The target is 4-oxalocrotonate tautomerase, a small bacterial enzyme. Its binding site comprises a β-strand, the helix beside it and a patch nearer the C-terminus.

Target sequence: MPFIRITLDKGRSTDKKRAVADAVTDAIVNTLGGERDWVTIVFEDIEREDWSIGGRLQVDRKGPLKPGEHG

Starting minibinder, 82 residues: SLSLSENLRLDVNVERDEEGNITKAVVTVLIKKKDGIDPIIIEIIVDIPLKDLTRVERSVPAVVGILFGEDKKNAVEEAFAQ

Predicted structure:
């Protein structure tokens, strides 16, 4: 039973997550429809102040997430 | 890690059992834009070990295409074809 965790900067819409979940599930299952039901995907949204790349926080690169902003 | 262009990097790390079959794959995608770096980490854990990365190679481009567009999807697909 495959388990997939997708870690992203916070801000992606539910519509985007829904599309990703559908496409990844199809890519994992190559034939059988029954096996779709056993693919687990969890989205882990990371606050910009909680993710460092190159020693810099995402909040320092991109600023804080604004209301209504989608990443 | 692979640098697919100045604006896209892809890194793949796998864990294997004693027989060499894949039990876990972690893919990091970094996309540079004007306003910063957009990271994705895709962690795939399987109950039944895999002989190859085929499912990873299908899953990662699907994510990239939806989140970043077709040109980035194609770049990732080309990298996996190497």
């Amino acid at each position: 039973m495959p388990f997939i965790r997708i870690t992203l900067d916070k801000g992606r819409s539910t519509d985007k997550k829904r599309a990703v979940a559908d496409a990844v599930t199809d890519a994992i299952v190559n034939t059988l429809g029954g096996e779709r039901d056993w693919v687990t995907i969890v989205f882990e949204d990371i606050e910009r102040e909680d993710w460092s790349i190159g020693g810099r926080l995402q909040v320092d690169r991109k600023g804080p997430l604004k209301p209504g902003e989608h990443g | 890690s692979l640098s697919l262009s100045e604006n896209l990097r892809l890194d793949v790390n796998v864990e294997r059992d004693e027989e060499g079959n894949i039990t876990k794959a972690v893919v990091t995608v970094l996309i540079k834009k004007k306003d910063g770096i957009d990271p994705i980490i895709i962690e795939i854990i399987v109950d039944i070990p895999l002989k190859d990365l085929t499912r990873v190679e299908r899953s990662v481009p699907a994510v990239v295409g939806i989140l970043f567009g077709e040109d980035k999807k194609n770049a990732v697909e080309e990298a996996f074809a190497q």

All structures and shifts in binding described here are computed from modelled complexes, and none is measured.

## Binder position 42

Problem: What does aspartate in place of Ile42, on the binder's third strand, do?

Solution: It is predicted to weaken binding greatly. Isoleucine rests against target Ile6, whereas aspartate forms a salt bridge with target Arg12 and the binder shifts. The charge pair apparently cannot replace hydrophobic packing. The starting sequence remains the working design.

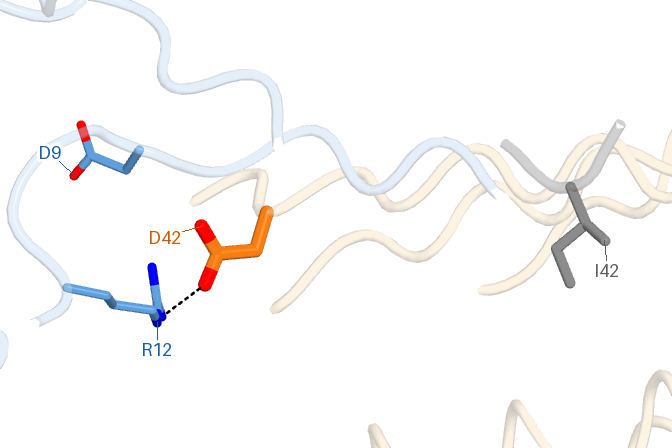
Aspartate (orange) in place of Ile42 (gray, overlaid on the new pose), with target Asp9 and Arg12 (blue). In every panel, a dashed line is a polar contact in that particular model; the text goes by what most predictions agree on, which may be fewer bonds.

## Binder positions 35 and 55

Problem: What about glycine in place of Asp35, in a loop, with glutamate in place of Arg55, on the first helix?

Solution: Computed binding goes up, and both changes enter the working design. Asp35 only grazes the target, while glycine makes a backbone hydrogen bond to target Arg61. Residue 55 moves its contact from target Ile28 to Leu32. Neither change can be credited alone.

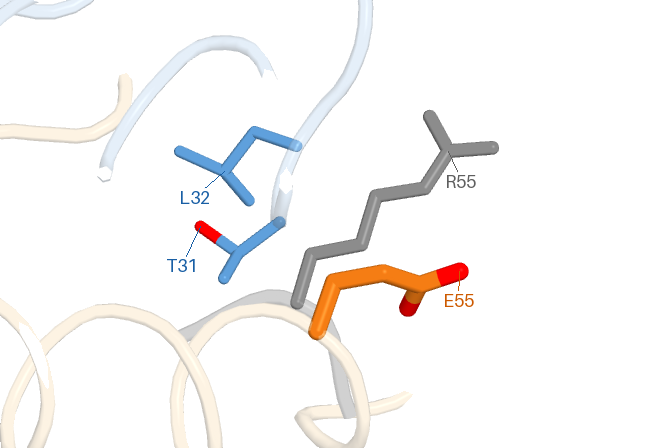
Glutamate in place of Arg55, old binder overlaid, with target Thr31 and Leu32.

## Binder positions 43 and 47

Problem: How does a mutant fare with arginine in place of strand residue Glu43 and tyrosine in place of loop residue Asp47?

Solution: It is expected to be a weaker binder and is dropped. Residue 43 keeps its backbone pairing with target Arg5, but their salt bridge becomes a meeting of positive charges. Tyrosine loses the backbone bond to target Met1. Either could be responsible.

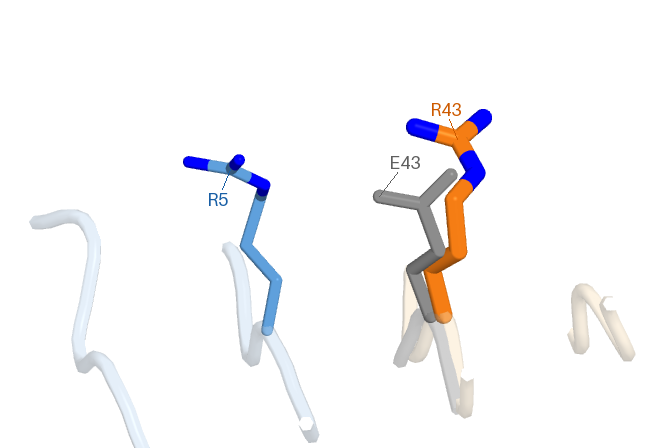
Arginine in place of Glu43, with target Arg5.

## Binder position 32

Problem: What follows from tyrosine in place of Lys32, on the second strand?

Solution: Predicted binding is essentially unchanged, and lysine stays. It merely brushes target Ile53, and tyrosine finds no lasting partner, so little seems to depend on this position.

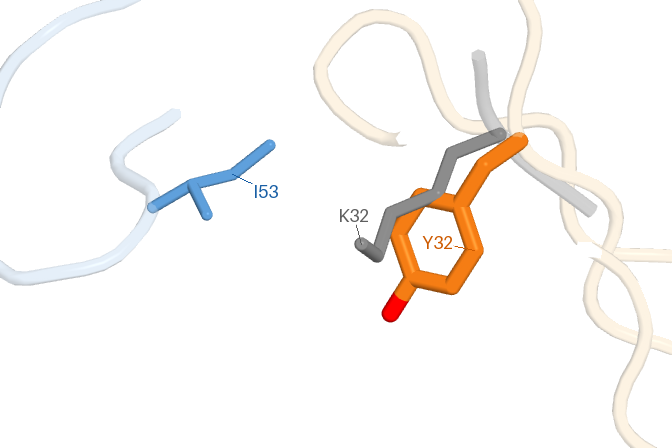
Tyrosine in place of Lys32, with target Ile53.

## Binder position 55

Problem: What happens on the helix with phenylalanine in place of Glu55?

Solution: This is a predicted gain, and it joins the working design. Glutamate lies against target Leu32, while the ring reaches both Ile28 and Leu32, plausibly a better match for these nonpolar side chains.

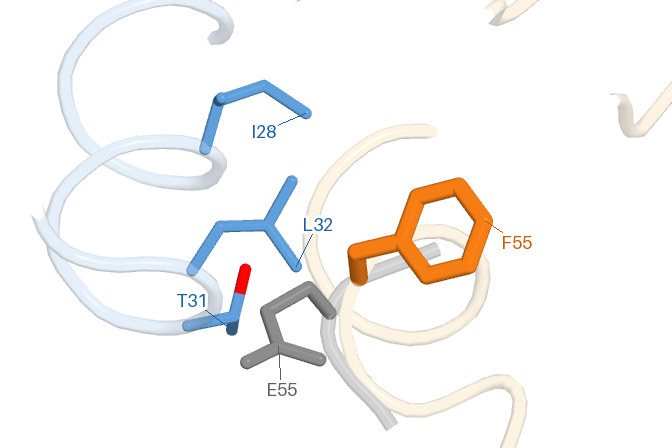
Phenylalanine in place of Glu55, old binder overlaid, with target Ile28, Thr31 and Leu32.

## Binder positions 37 and 47

Problem: What comes of valine in place of Ile37, on the third strand, with isoleucine in place of Asp47?

Solution: Computed binding goes down, so neither is kept. Valine preserves the contacts with target Ile53, Gln58 and Lys62. Isoleucine still touches target Met1 but loses the hydrogen bond to its backbone, making position 47 the likelier cause.

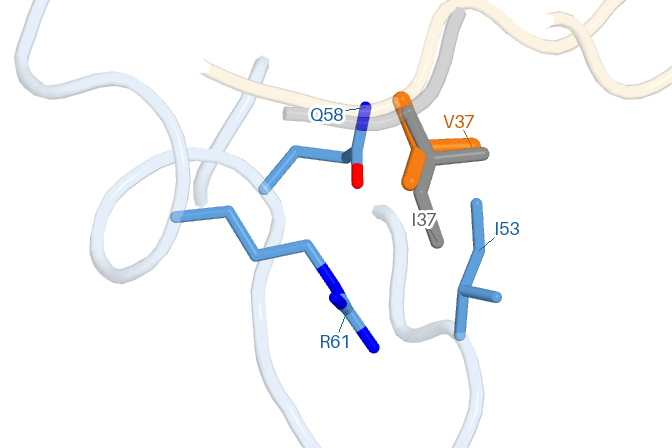
Valine in place of Ile37, with target Ile53, Gln58 and Arg61.

## Binder positions 44 and 58

Problem: How about leucine in place of strand residue Ile44, with serine in place of helix residue Arg58?

Solution: The pair is predicted to weaken binding and is set aside. Leucine still meets target Ile4, though neighbouring binder Ile45 stops packing against target Phe3. Serine hardly reaches target Thr31, where arginine rests. Altered branching and lost reach may both matter.

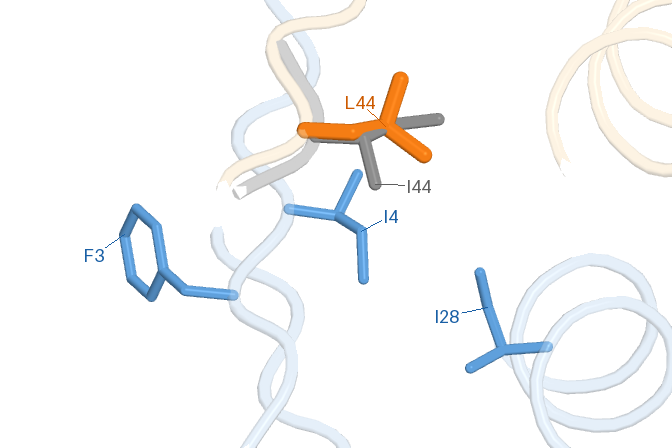
Leucine in place of Ile44, with target Phe3, Ile4 and Ile28.

## Binder position 47

Problem: What does methionine in place of Asp47 do on its own?

Solution: It brings a predicted loss, so aspartate stays. Methionine keeps contact with target Met1 but gives up the hydrogen bond to its backbone, suggesting that this loop needs more than nonpolar contact.

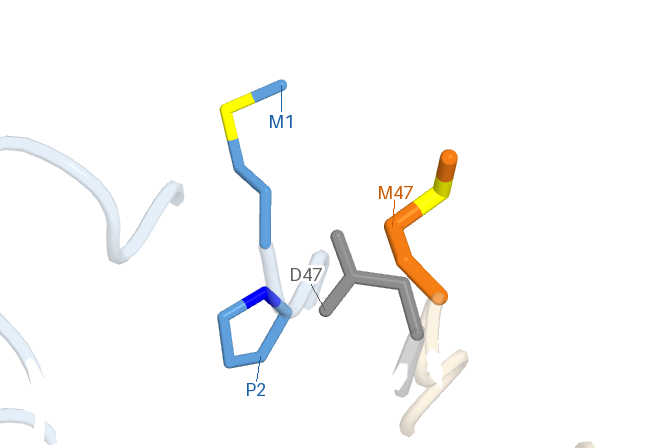
Methionine in place of Asp47, with target Met1 and Pro2.

## Binder position 66

Problem: Farther along the helix, what is the effect of valine in place of Ile66?

Solution: The mutant is expected to be a stronger binder and becomes the working design. Both residues touch target Ala19 and Val20 and make a backbone hydrogen bond to Lys16, so their own contacts do not explain it. Perhaps the smaller side chain lets the binder settle, since its Ala62 now meets target Ala23 and its Ile40 meets target Leu8.

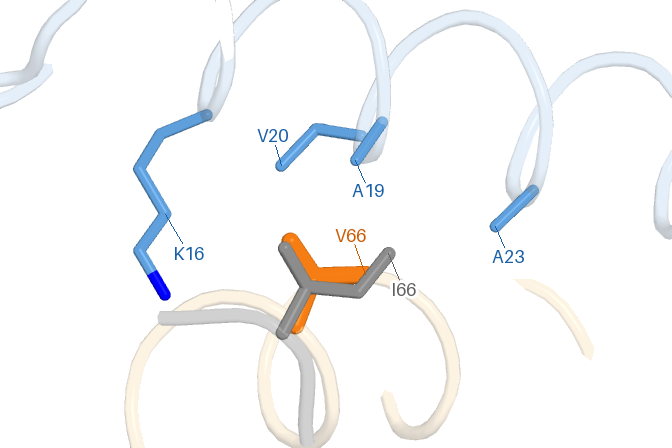
Valine in place of Ile66, with target Lys16, Ala19, Val20 and Ala23.

## Binder positions 41 and 45

Problem: What if the third strand carries proline in place of Ile41 and glutamate in place of Ile45?

Solution: Computed binding goes down sharply, and both are discarded. Backbone bonds to target Thr7 and Phe3 persist, but glutamate loses isoleucine's packing against Phe3, and proline may strain the strand. This mutant cannot separate those effects.

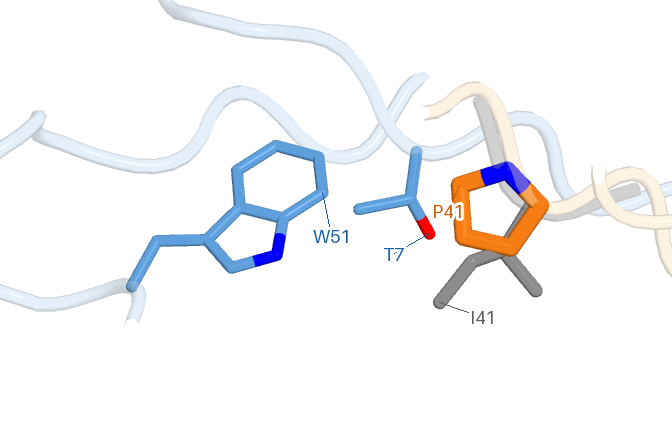
Proline in place of Ile41 in the double mutant, with target Thr7 and Trp51.

## Binder position 41

Problem: And proline in place of Ile41 alone?

Solution: The predicted loss is again large, so isoleucine stays. Proline retains contact with target Trp51 and a backbone bond to Thr7, while binder Ile37 loses its hold on target Ile53 and Lys62. With a rigid ring and no amide hydrogen, proline probably distorts the paired strand.

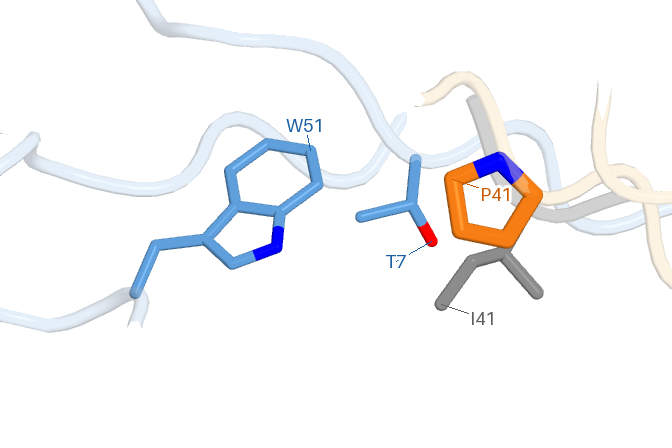
Proline in place of Ile41 alone, with target Thr7 and Trp51.

## Binder position 47 revisited

Problem: How does the loop respond to lysine in place of Asp47?

Solution: This change is predicted to weaken binding and is not kept. Aspartate's hydrogen bond and packing with target Met1 vanish, and lysine finds no stable contact. Its side chain cannot accept a hydrogen bond and may be repelled by the target's amino terminus.

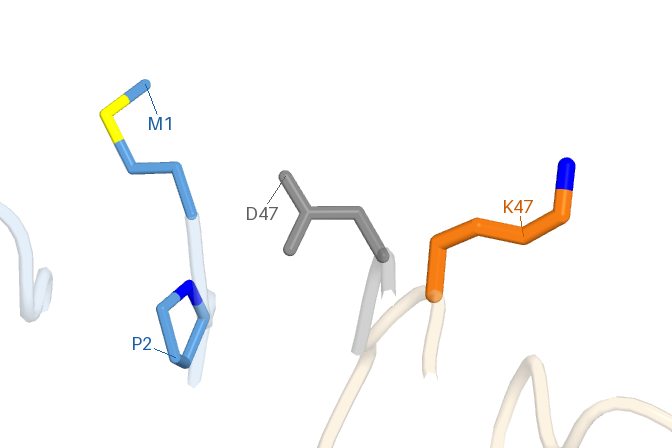
Lysine in place of Asp47, with target Met1 and Pro2.

## Binder positions 45 and 66

Problem: What results from threonine in place of both Ile45 and Val66?

Solution: Computed binding holds about level, and the working design stands. Residue 45 keeps its backbone pairing with target Phe3 but loses the packing. Residue 66 still touches target Ala19 and Val20 but loses its bond to Lys16. Threonine's similar β-branched shape may explain the tolerance.

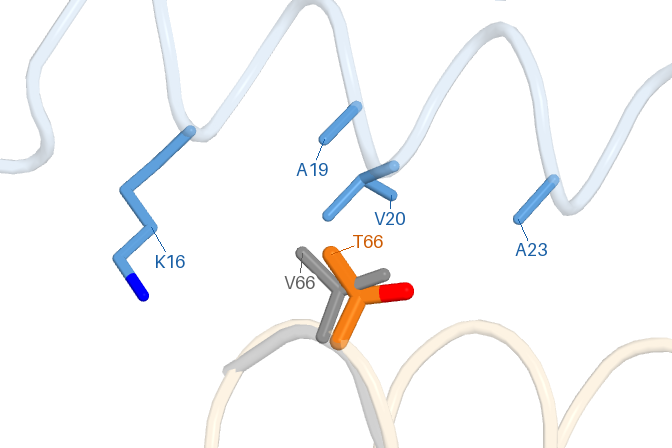
Threonine in place of Val66, with target Lys16, Ala19, Val20 and Ala23.

## Binder position 55 revisited

Problem: What does glutamate in place of Phe55 do in the present working design?

Solution: The mutant is expected to be a much weaker binder, so phenylalanine remains. The ring sits against target Leu32, whereas glutamate only skims Thr31 and Leu32. This supports the inference that the patch prefers a hydrophobic partner.

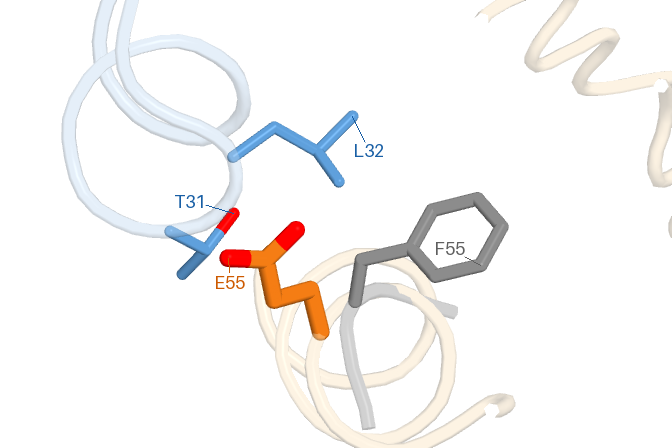
Glutamate in place of Phe55, old binder overlaid, with target Thr31 and Leu32.

## Binder position 40

Problem: Back on the third strand, what about glutamate in place of Ile40?

Solution: There is a large predicted loss, and the change is dropped. Packing against target Leu8 gives way to a salt bridge with target Lys62, close to the like charge of target Asp9, and the binder shifts. As at position 42, charge seems a poor substitute for nonpolar contact.

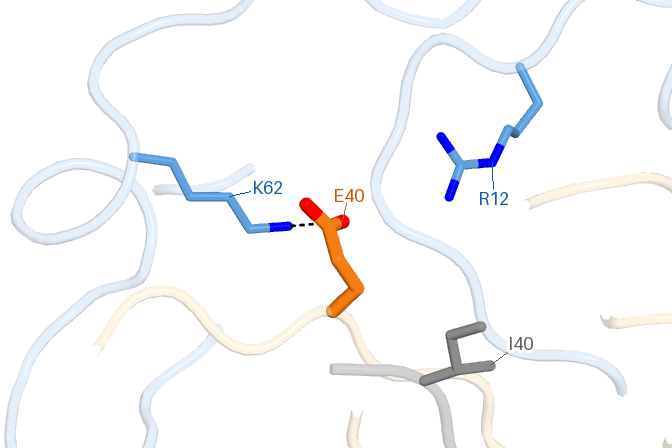
Glutamate in place of Ile40, old binder overlaid, with target Arg12 and Lys62.

## Binder position 58

Problem: What happens with proline in place of Arg58, on the helix?

Solution: Computed binding goes down steeply, and arginine stays. Proline keeps the contact with target Thr31 and even adds Ala27, so its contacts do not account for the loss. More likely it disrupts the helix's own hydrogen bonding.

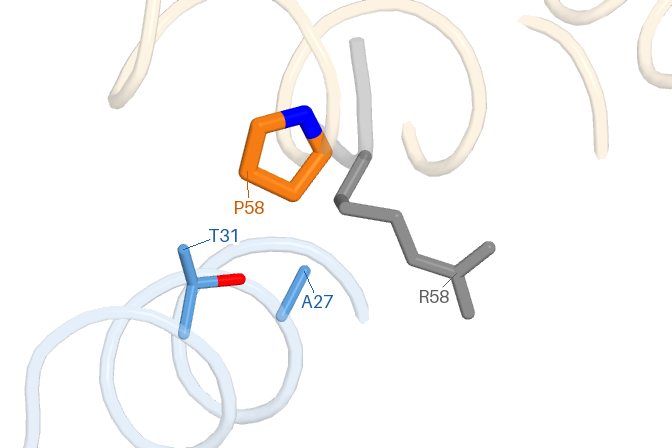
Proline in place of Arg58, with target Ala27 and Thr31.

## What the target wants

The best design carries glycine in place of Asp35, phenylalanine in place of Arg55 and valine in place of Ile66. It is expected to be a much stronger binder than the start.

Final sequence: SLSLSENLRLDVNVERDEEGNITKAVVTVLIKKKGGIDPIIIEIIVDIPLKDLTFVERSVPAVVGVLFGEDKKNAVEEAFAQ

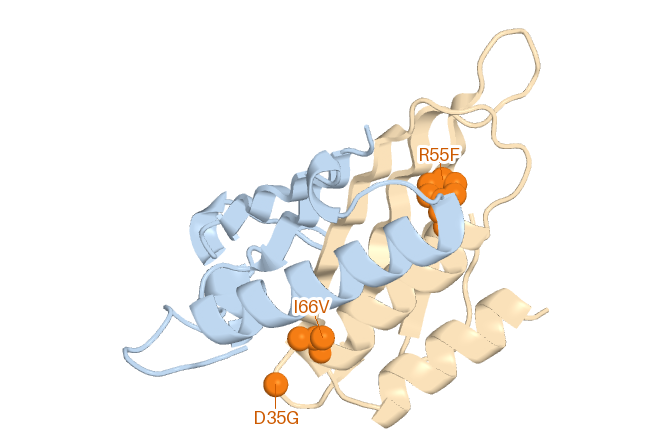
The final complex, with the target pale blue, the binder pale orange and side chains that differ from the start as orange spheres.

The predictions favor a binder strand that pairs with the backbone of target Phe3, Arg5 and Thr7 and carries isoleucine at binder positions 40, 41 and 42. They favor aspartate at 47, hydrogen bonded to target Met1, and, on the helix, phenylalanine at 55 against target Leu32 and compact valine at 66 against target Ala19 and Val20. Binder Gly35 and the salt-bridging Glu43 also look useful, though each is tested only alongside another change.

Tyrosine at binder position 32, or threonine at 45 and 66 together, is tolerated. The predictions disfavor acidic side chains at 40, 42 and 55, replacements that cost position 47 its hydrogen bond, and proline at 41 in the strand or 58 in the helix.